Nanobody mutations against Kingella DNA primase

The target is DNA primase from Kingella, possibly a single domain of it: MQRLNSEVIKQAATGQWRYILPCIGIPESSLSNKHQPCPLCGGKDRYRFDDKQGLGTYICNQCGAGDGFGFIMQWQQCSFPEALETVARILGIEQGAVEPNTA

The starting nanobody, numbered sequentially along its chain: QVQLQESGGGLVQAGGSLRLSCAASGSIDEFLAMGWYRQAPGKLRELVAAIFDDGETDYADSVKGRFTISRDNAKNTVYLQMNSLKAEDTAVYYCNAKVFIGTRAGDYWGQGTQVTVSS

Structure prediction before any mutation:
């Protein structure tokens, strides 16, 4: 299982971030597209969840900007591949194994 | 391919004023926020002031009431009016833009402009 089908996972996650992010404990109230305290760093009124084009985008004047995968990476302090696995599990996407010696 | 050009830094006496400008150029689908950060020698870069695309502002406590951020959307330019300057405001000031390009949101930084406040 060394190959992650990231494009399949990214496409499936599009438009699903308000579902995905609460599954890992991010408060649903922080996903309301209003200026509010940042769930990542606690800074007051430094944060907004925009979800541009269904990509789960957010901005924080302390933590920076990112998409839904970036949000997971910061929330769980994990790598991008780990964030992909998390989303795949939440959405029920089977990660196809590429057998050794596949040509 | 976002370029940020700062200007307006320099040497000023305590109690004085400076106005910083930052012009953004490049292929940008949306500006989400622009702002100013500063870094003094031996310290981490810190937020000074930011303005969101809807006009809401965010200031560090240490500058509230003294600094004002504003934006000219037609020029993609952000300004920082710095009044009642203190020695502790001495730092390199960096412009930042949080933008959406293609399918990504990200941060871009300017090269920085030196502000030095003499006693």
């Amino acid at each position: 299982m060394q190959r992650l089908n990231s494009e399949v996972i990214k496409q499936a996650a599009t438009g699903q971030w308000r579902y995905i992010l609460p599954c890992i404990g991010i408060p649903e109230s922080s996903l309301s597209n209003k200026h509010q305290p940042c769930p990542l760093c606690g800074g007051k009124d430094r944060y907004r969840f925009d979800d541009k084009q269904g990509l789960g985008t957010y901005i924080c004047n302390q933590c920076g900007a990112g998409d839904g995968f970036g949000f997971i990476m910061q929330w769980q302090q994990c790598s991008f591949p780990e964030a992909l696995e998390t989303v795949a599990r939440i959405l029920g996407i089977e990660q196809g194994a590429v057998e050794p010696n596949t040509a | 391919q976002v370029q940020l050009q700062e200007s307006g830094g320099g040497l000023v006496q305590a109690g004085g004023s400076l106005r910083l400008s930052c012009a953004a150029s490049g292929s940008i689908d949306e500006f989400l926020a622009m702002g100013w950060y500063r870094q003094a020698p031996g310290k981490l870069r810190e937020l000074v002031a930011a303005i969101f695309d809807d006009g809401e502002t965010d200031y560090a406590d240490s500058v509230k009431g003294r600094f004002t951020i504003s934006r000219d959307n037609a020029k993609n330019t952000v300004y920082l009016q710095m009044n009642s300057l203190k020695a502790e405001d001495t730092a390199v000031y960096y412009c930042n833009a949080k933008v959406f390009i293609g399918t990504r949101a990200g941060d871009y930084w300017g090269q920085g402009t030196q502000v030095t406040v003499s006693s």

All structures and effects here come from computation, not from experiment.

Step 1 pairs p.Phe52Tyr in CDR2 with p.Ile101Val in CDR3, and affinity is predicted to fall sharply. Phe52 rests against the target's His35, Arg46 and Ile59, while Ile101 has no consistent contact. The variant cannot be placed reliably, leaving the cause unclear. The starting sequence remains the working design.

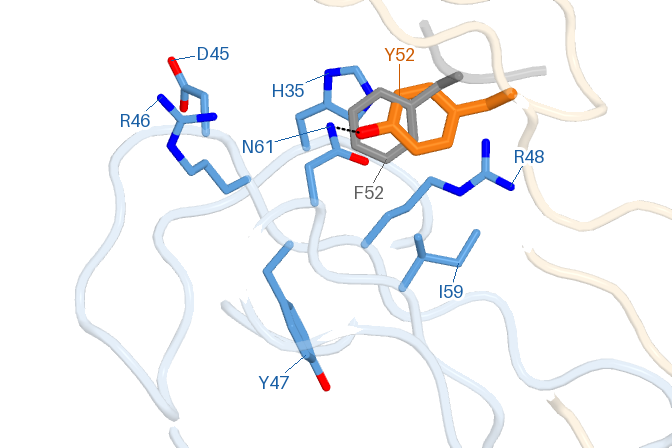
p.Phe52Tyr near the target's His35, Arg46 and Ile59, with the old side chain gray, the new one orange and target residues blue. The close-ups each come from a single predicted structure, whose polar contacts are dashed; the text counts only contacts that most of the models share.

Step 2 combines p.Phe31Ile in CDR1 with p.Phe100Ile in CDR3, and the variant is predicted to bind about as strongly. Position 31 makes no lasting contact either way. Ile100 keeps the target's Leu55 and Thr57 but releases Lys52 and Gln53. New salt bridges elsewhere may offset the lost contacts. Neither mutation is kept.

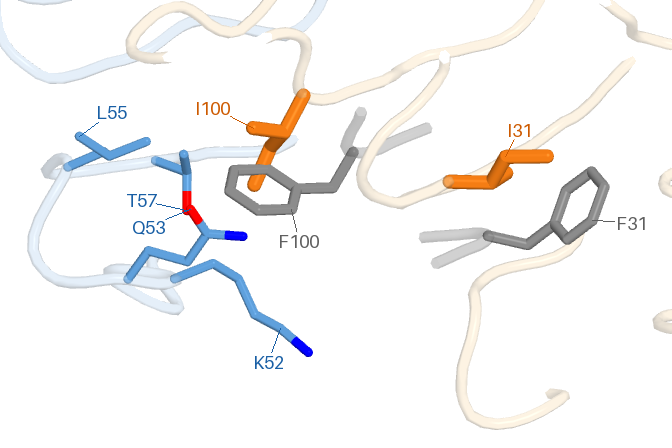
p.Phe100Ile and p.Phe31Ile, with the target's Lys52, Gln53, Leu55 and Thr57.

In step 3, p.Ala105Gly is expected to disfavor complex formation heavily and is discarded. This CDR3 alanine lies against the target's Thr57 and Gly66, and no dependable pose emerges without it. Glycine removes a methyl group and may loosen the loop.

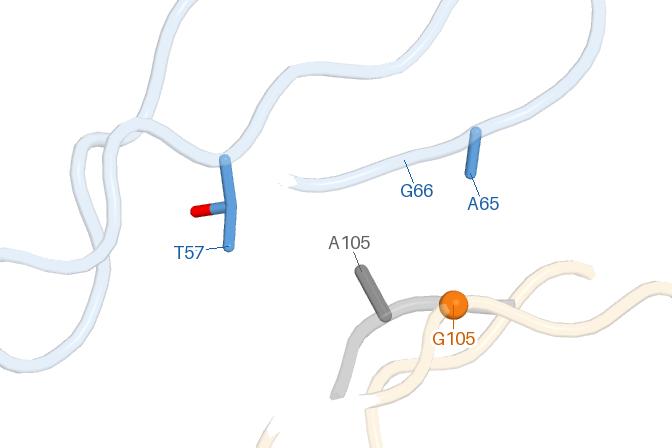
p.Ala105Gly beside the target's Thr57, Ala65 and Gly66.

For step 4, p.Glu56Asp with p.Asp58Pro, the predicted call is much weaker binding. In CDR2, Glu56 touches the target's His35, while Asp58 forms a salt bridge with Arg46 and a hydrogen bond with Asn61. Proline can supply neither bond, but the pose is uncertain and the mutations cannot be separated. Both are dropped.

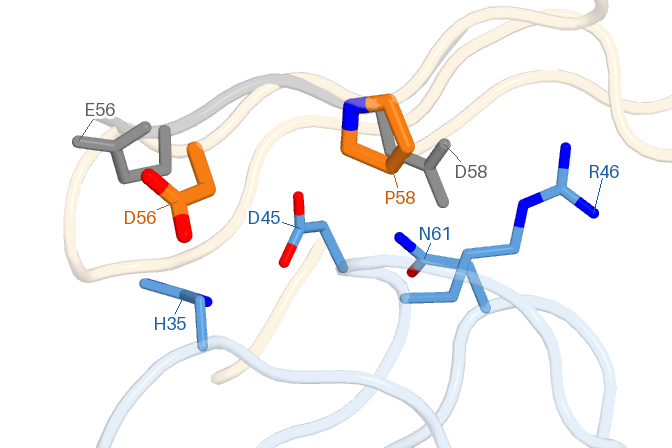
p.Asp58Pro and p.Glu56Asp overlaid on the earlier pose, with the target's His35, Arg46 and Asn61.

In step 5, the p.Ala50Val variant's predicted grip is far looser, with no trustworthy pose. Ala50 in CDR2 meets the target's Asn61, as do the binder's framework residues Tyr37 and Leu47. There is probably no room for a branched side chain, so alanine stays.

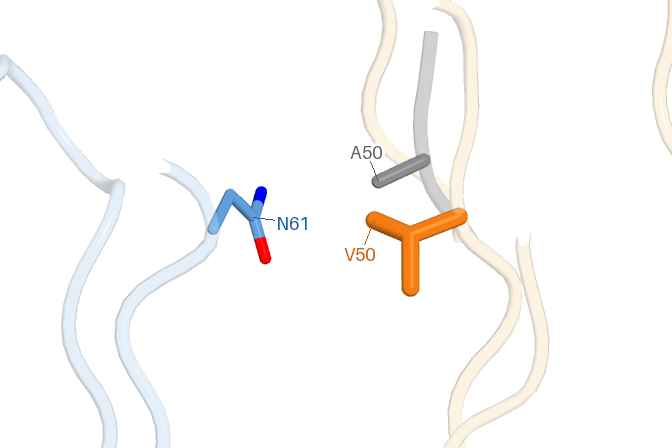
p.Ala50Val next to the target's Asn61.

Step 6 brings p.Gly102Arg and p.Asp107Glu into CDR3, a predicted downgrade to binding. Position 102 only brushes the target's Gln53 before and after. Asp107 sits against the target's Gly64 and hydrogen-bonds to the Ala65 backbone, whereas the longer glutamate loses that bond and just grazes Gly64. This may explain the decline. Neither is retained.

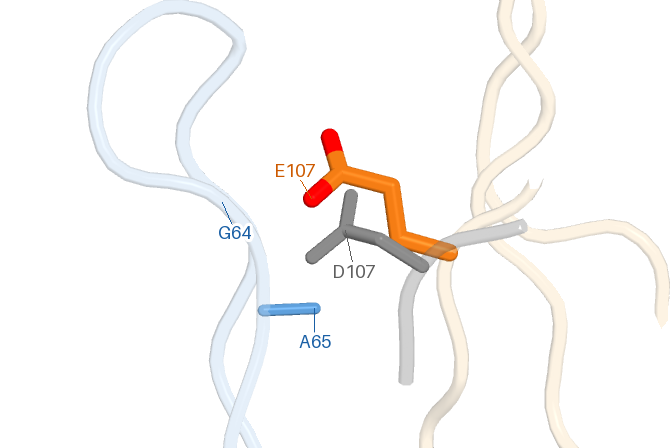
p.Asp107Glu beside the target's Gly64 and Ala65.

With p.Asp54Gly and p.Asp107Ser in step 7, affinity is expected to drop steeply. Asp54 in CDR2 hydrogen-bonds to the target's His35 and pairs with Arg48, which glycine cannot do. Serine may be too short to reach the target's Ala65 backbone. With no reliable pose, these remain guesses, and both aspartates stay.

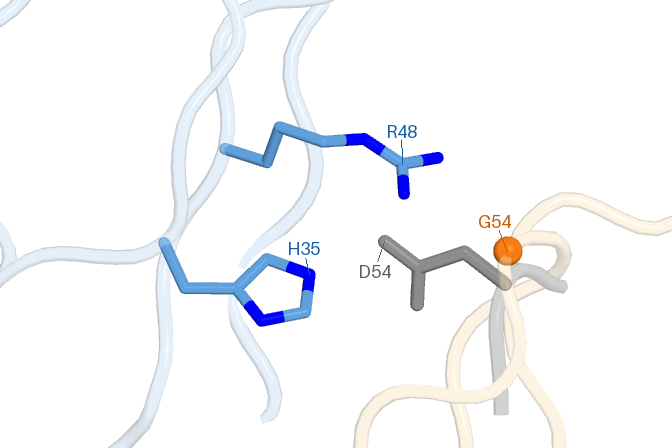
p.Asp54Gly near the target's His35 and Arg48.

In step 8, the p.Phe100Ile and p.Thr103Gly variant is predicted to bind more strongly and becomes the working design. Ile100 contacts the target's Gln53, Leu55 and Thr57, while Gly103 only skims Leu55, where threonine packed, and Asp67. The binder's Glu30 gains a hydrogen bond to the target's Gln53 and Asp53 gains a salt bridge to Lys52, though Asp54 lets go of His35. Since the step 2 pair containing Ile100 brought no gain, glycine may help the loop settle, but it is not tested alone.

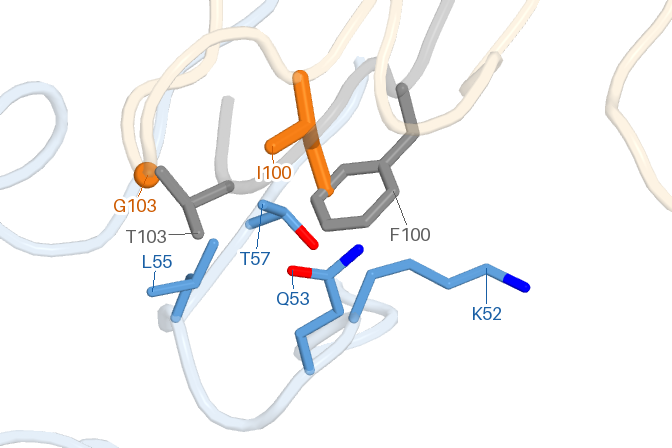
p.Phe100Ile and p.Thr103Gly with the target's Lys52, Gln53, Leu55 and Thr57.

In step 9, p.Glu30Lys is predicted to disfavor complex formation strongly. Glu30 in CDR1 pairs with the target's Lys52 and hydrogen-bonds to Gln53. Lysine merely leans on Gln53, and the binder shifts, losing the salt bridge from its Asp54 to the target's Arg48. Replacing attraction with repulsion is the plausible cause. Glu30 stays.

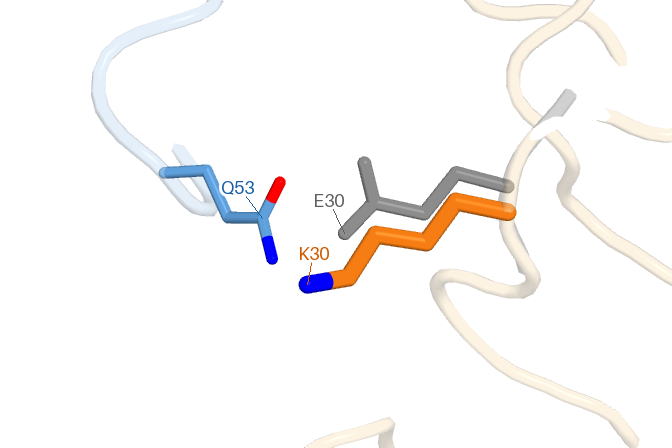
p.Glu30Lys near the target's Gln53, with the old binder overlaid on the variant's pose.

For p.Ile100Arg in step 10, the predicted call is greatly weakened binding, and no convincing pose appears. Isoleucine rests on the target's Gln53, Leu55 and Thr57. A long cation probably suits this partly nonpolar patch poorly, especially with the target's Lys52 nearby. Ile100 stays.

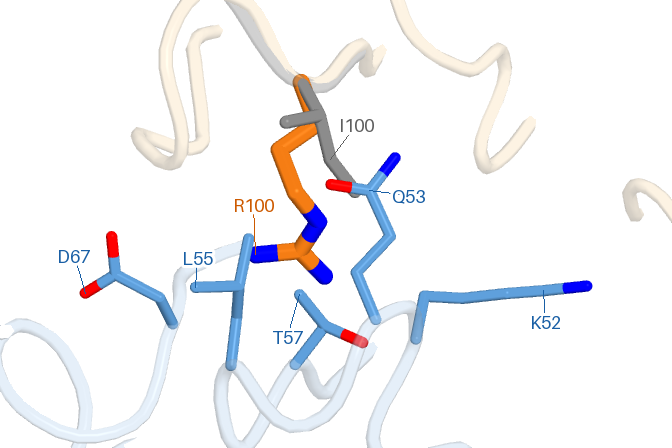
p.Ile100Arg overlaid on the earlier pose, with the target's Lys52, Gln53, Leu55 and Thr57.

Step 11 tries p.Glu56Asp alone, and the modelled grip is looser. In the working design, Glu56 packs and hydrogen-bonds with the target's His35 and forms a salt bridge with Arg48. Aspartate keeps only the salt bridge, apparently being one carbon too short to reach both. It is not kept.

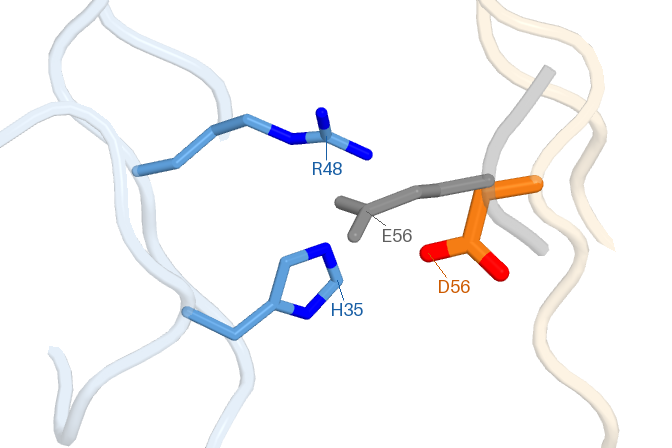
p.Glu56Asp with the target's His35 and Arg48.

Step 12, p.Leu32Phe in CDR1, is a major predicted downgrade and is set aside. Both side chains touch the target's Lys52, Thr57 and Ile59, and only minor contacts change elsewhere. The contacts do not explain the loss, though the rigid ring may fit less well.

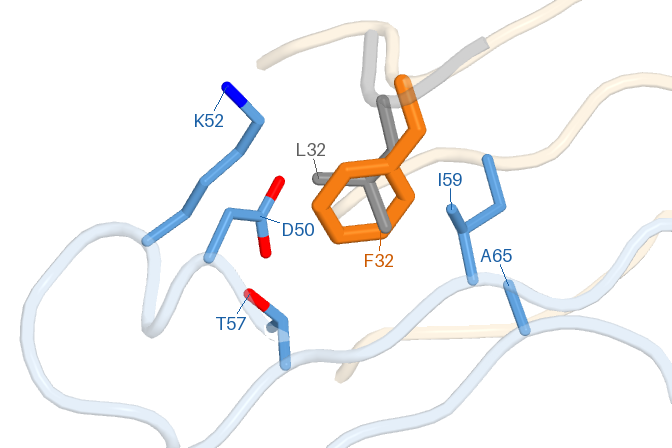
p.Leu32Phe among the target's Lys52, Thr57 and Ile59.

With p.Leu32Gln in step 13, computed affinity decreases greatly. Glutamine keeps the target's Lys52 and Ile59 but loses Thr57, and the binder's Glu30 loses its bonds to Lys52 and Gln53. Together with step 12, this suggests that both leucine's shape and its nonpolar character matter. Leu32 stays.

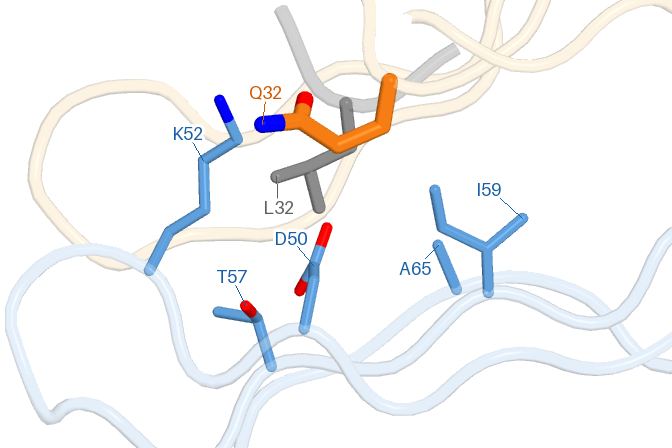
p.Leu32Gln among the target's Lys52, Thr57 and Ile59.

The step 14 variant, carrying p.Tyr59Asp in CDR2 and p.Ile100His, is expected to bind far less strongly. Tyr59 hardly reaches the target's Arg46, while histidine would bring a polar ring to the Leu55 and Thr57 patch. The pose is unresolved, so either could be responsible. Both are dropped.

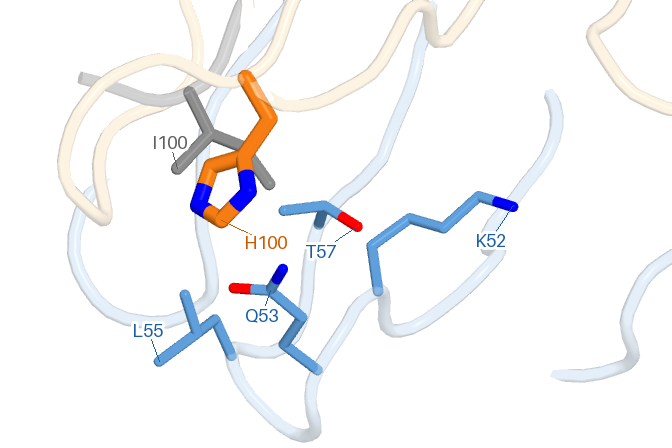
p.Ile100His with the target's Lys52, Gln53, Leu55 and Thr57.

In step 15, p.Asp107Tyr is predicted to hinder complex formation severely. Tyrosine spreads over the target's Ile59, Gly64 and Ala65 but gives up the hydrogen bond to the Ala65 backbone. The binder shifts, breaking the bonds from its Glu30 to the target's Lys52 and from Tyr37 to the Asn61 backbone. The extra bulk seems to displace more than it adds, and Asp107 stays.

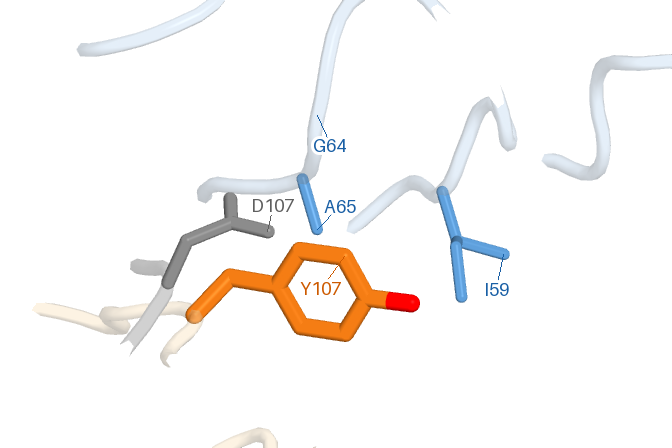
p.Asp107Tyr beside the target's Ile59, Gly64 and Ala65.

For p.Phe52Gln in step 16, the predicted call is improved binding, and the mutation joins the working design. Phenylalanine lies against the target's His35, Arg48 and Ile59. Glutamine keeps Ile59 and hydrogen-bonds to Arg48 and Asn61, so its amide probably suits these polar neighbors better. The binder's Asp54 regains its hydrogen bond to His35, while Glu56 loses its bonds to His35 and Arg48.

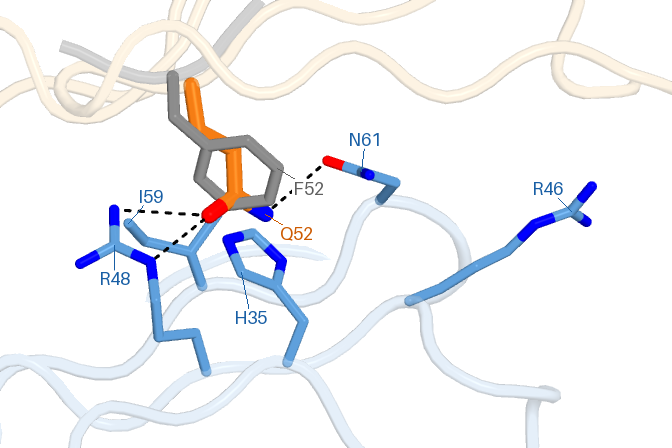
p.Phe52Gln among the target's His35, Arg46, Arg48, Ile59 and Asn61.

In step 17, p.Asp54Glu with p.Asp58Gly has a much looser predicted grip. Glu54 scarcely meets the target's Arg48, losing aspartate's salt bridge there and its hydrogen bond to His35. Gly58 abandons the target's Arg46 and Asn61. Either loss could account for the result, and neither mutation is kept.

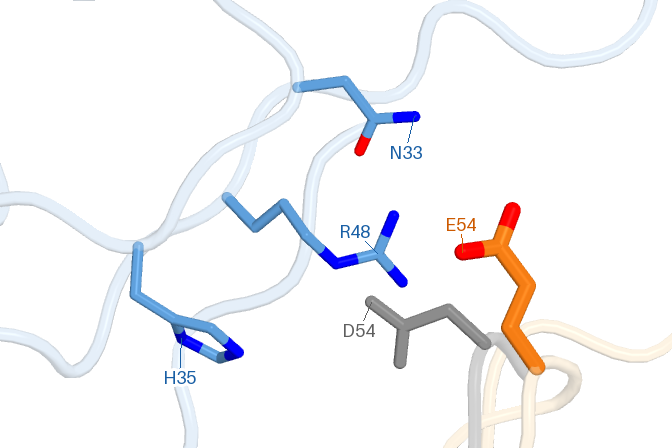
p.Asp54Glu near the target's Asn33, His35 and Arg48.

Step 18 joins p.Gln52Tyr with p.Asp107Asn, a large predicted downgrade. Tyr52 contacts the target's His35, Arg48 and Ile59 and still hydrogen-bonds to Asn61, but no longer to Arg48. Asn107 preserves the bond to the target's Ala65 backbone without the negative charge. The binder's Leu47, Ala50 and Asp54 also lose contacts. Crowding by the ring or the missing charge could be responsible, and both mutations are dropped.

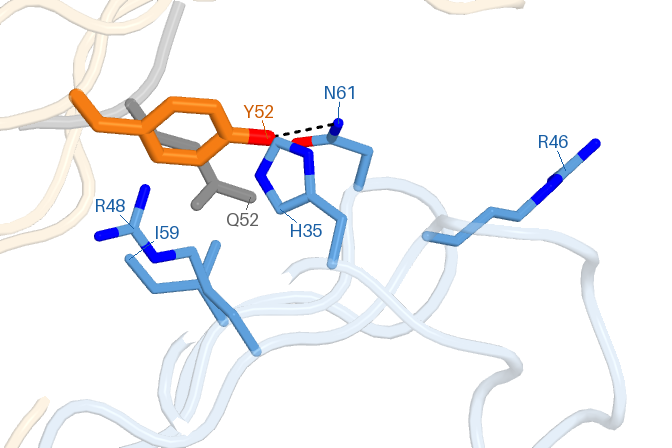
p.Gln52Tyr among the target's His35, Arg46, Arg48, Ile59 and Asn61.

The best design is that of step 16, carrying p.Phe52Gln, p.Phe100Ile and p.Thr103Gly. It has a confidently modelled interface and is predicted to bind far better than the start: QVQLQESGGGLVQAGGSLRLSCAASGSIDEFLAMGWYRQAPGKLRELVAAIQDDGETDYADSVKGRFTISRDNAKNTVYLQMNSLKAEDTAVYYCNAKVIIGGRAGDYWGQGTQVTVSS

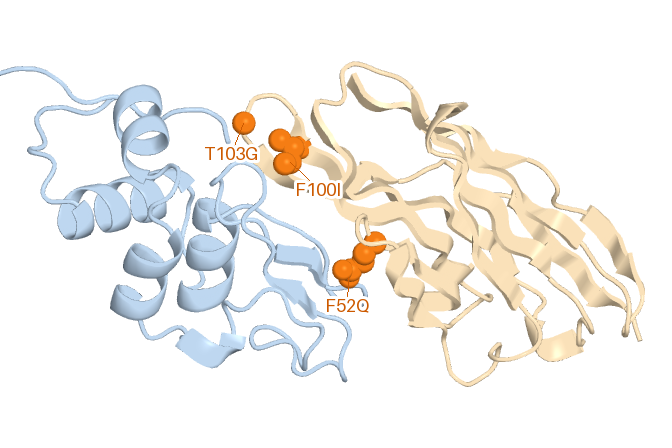
The final complex, with the target pale blue, the binder pale orange and side chains changed from the start as orange spheres.

The predictions favor acidic binder residues facing this target's basic ones: Glu30 for Lys52, Asp53 for Lys52 and Arg48, Asp54 for Arg48 and His35, and Asp58 for Arg46. Asp53 does sit near the target's like-charged Asp50. Among these acids, they favor an amide at position 52 that hydrogen-bonds to the target's Arg48 and Asn61. The binder's Tyr37, Leu47 and small Ala50 also gather around Asn61.

They favor moderately sized aliphatic side chains at binder positions 32 and 100, with leucine on the target's Ile59 and isoleucine on Leu55 and Thr57, the latter accompanied by Gly103. Further along CDR3, Lys98, Arg104, Ala105 and Asp107 hold the target's Gly64 to Asp67 loop, with Arg104 pairing with Asp67 and Asp107 bonding to the Ala65 backbone.

The predictions argue against positive charge at binder positions 30 and 100, added bulk at 32, 50 and 107, a polar residue at 32 and glycine at 105. Even swapping aspartate and glutamate warrants caution, since the reach of a side chain appears to matter alongside its charge.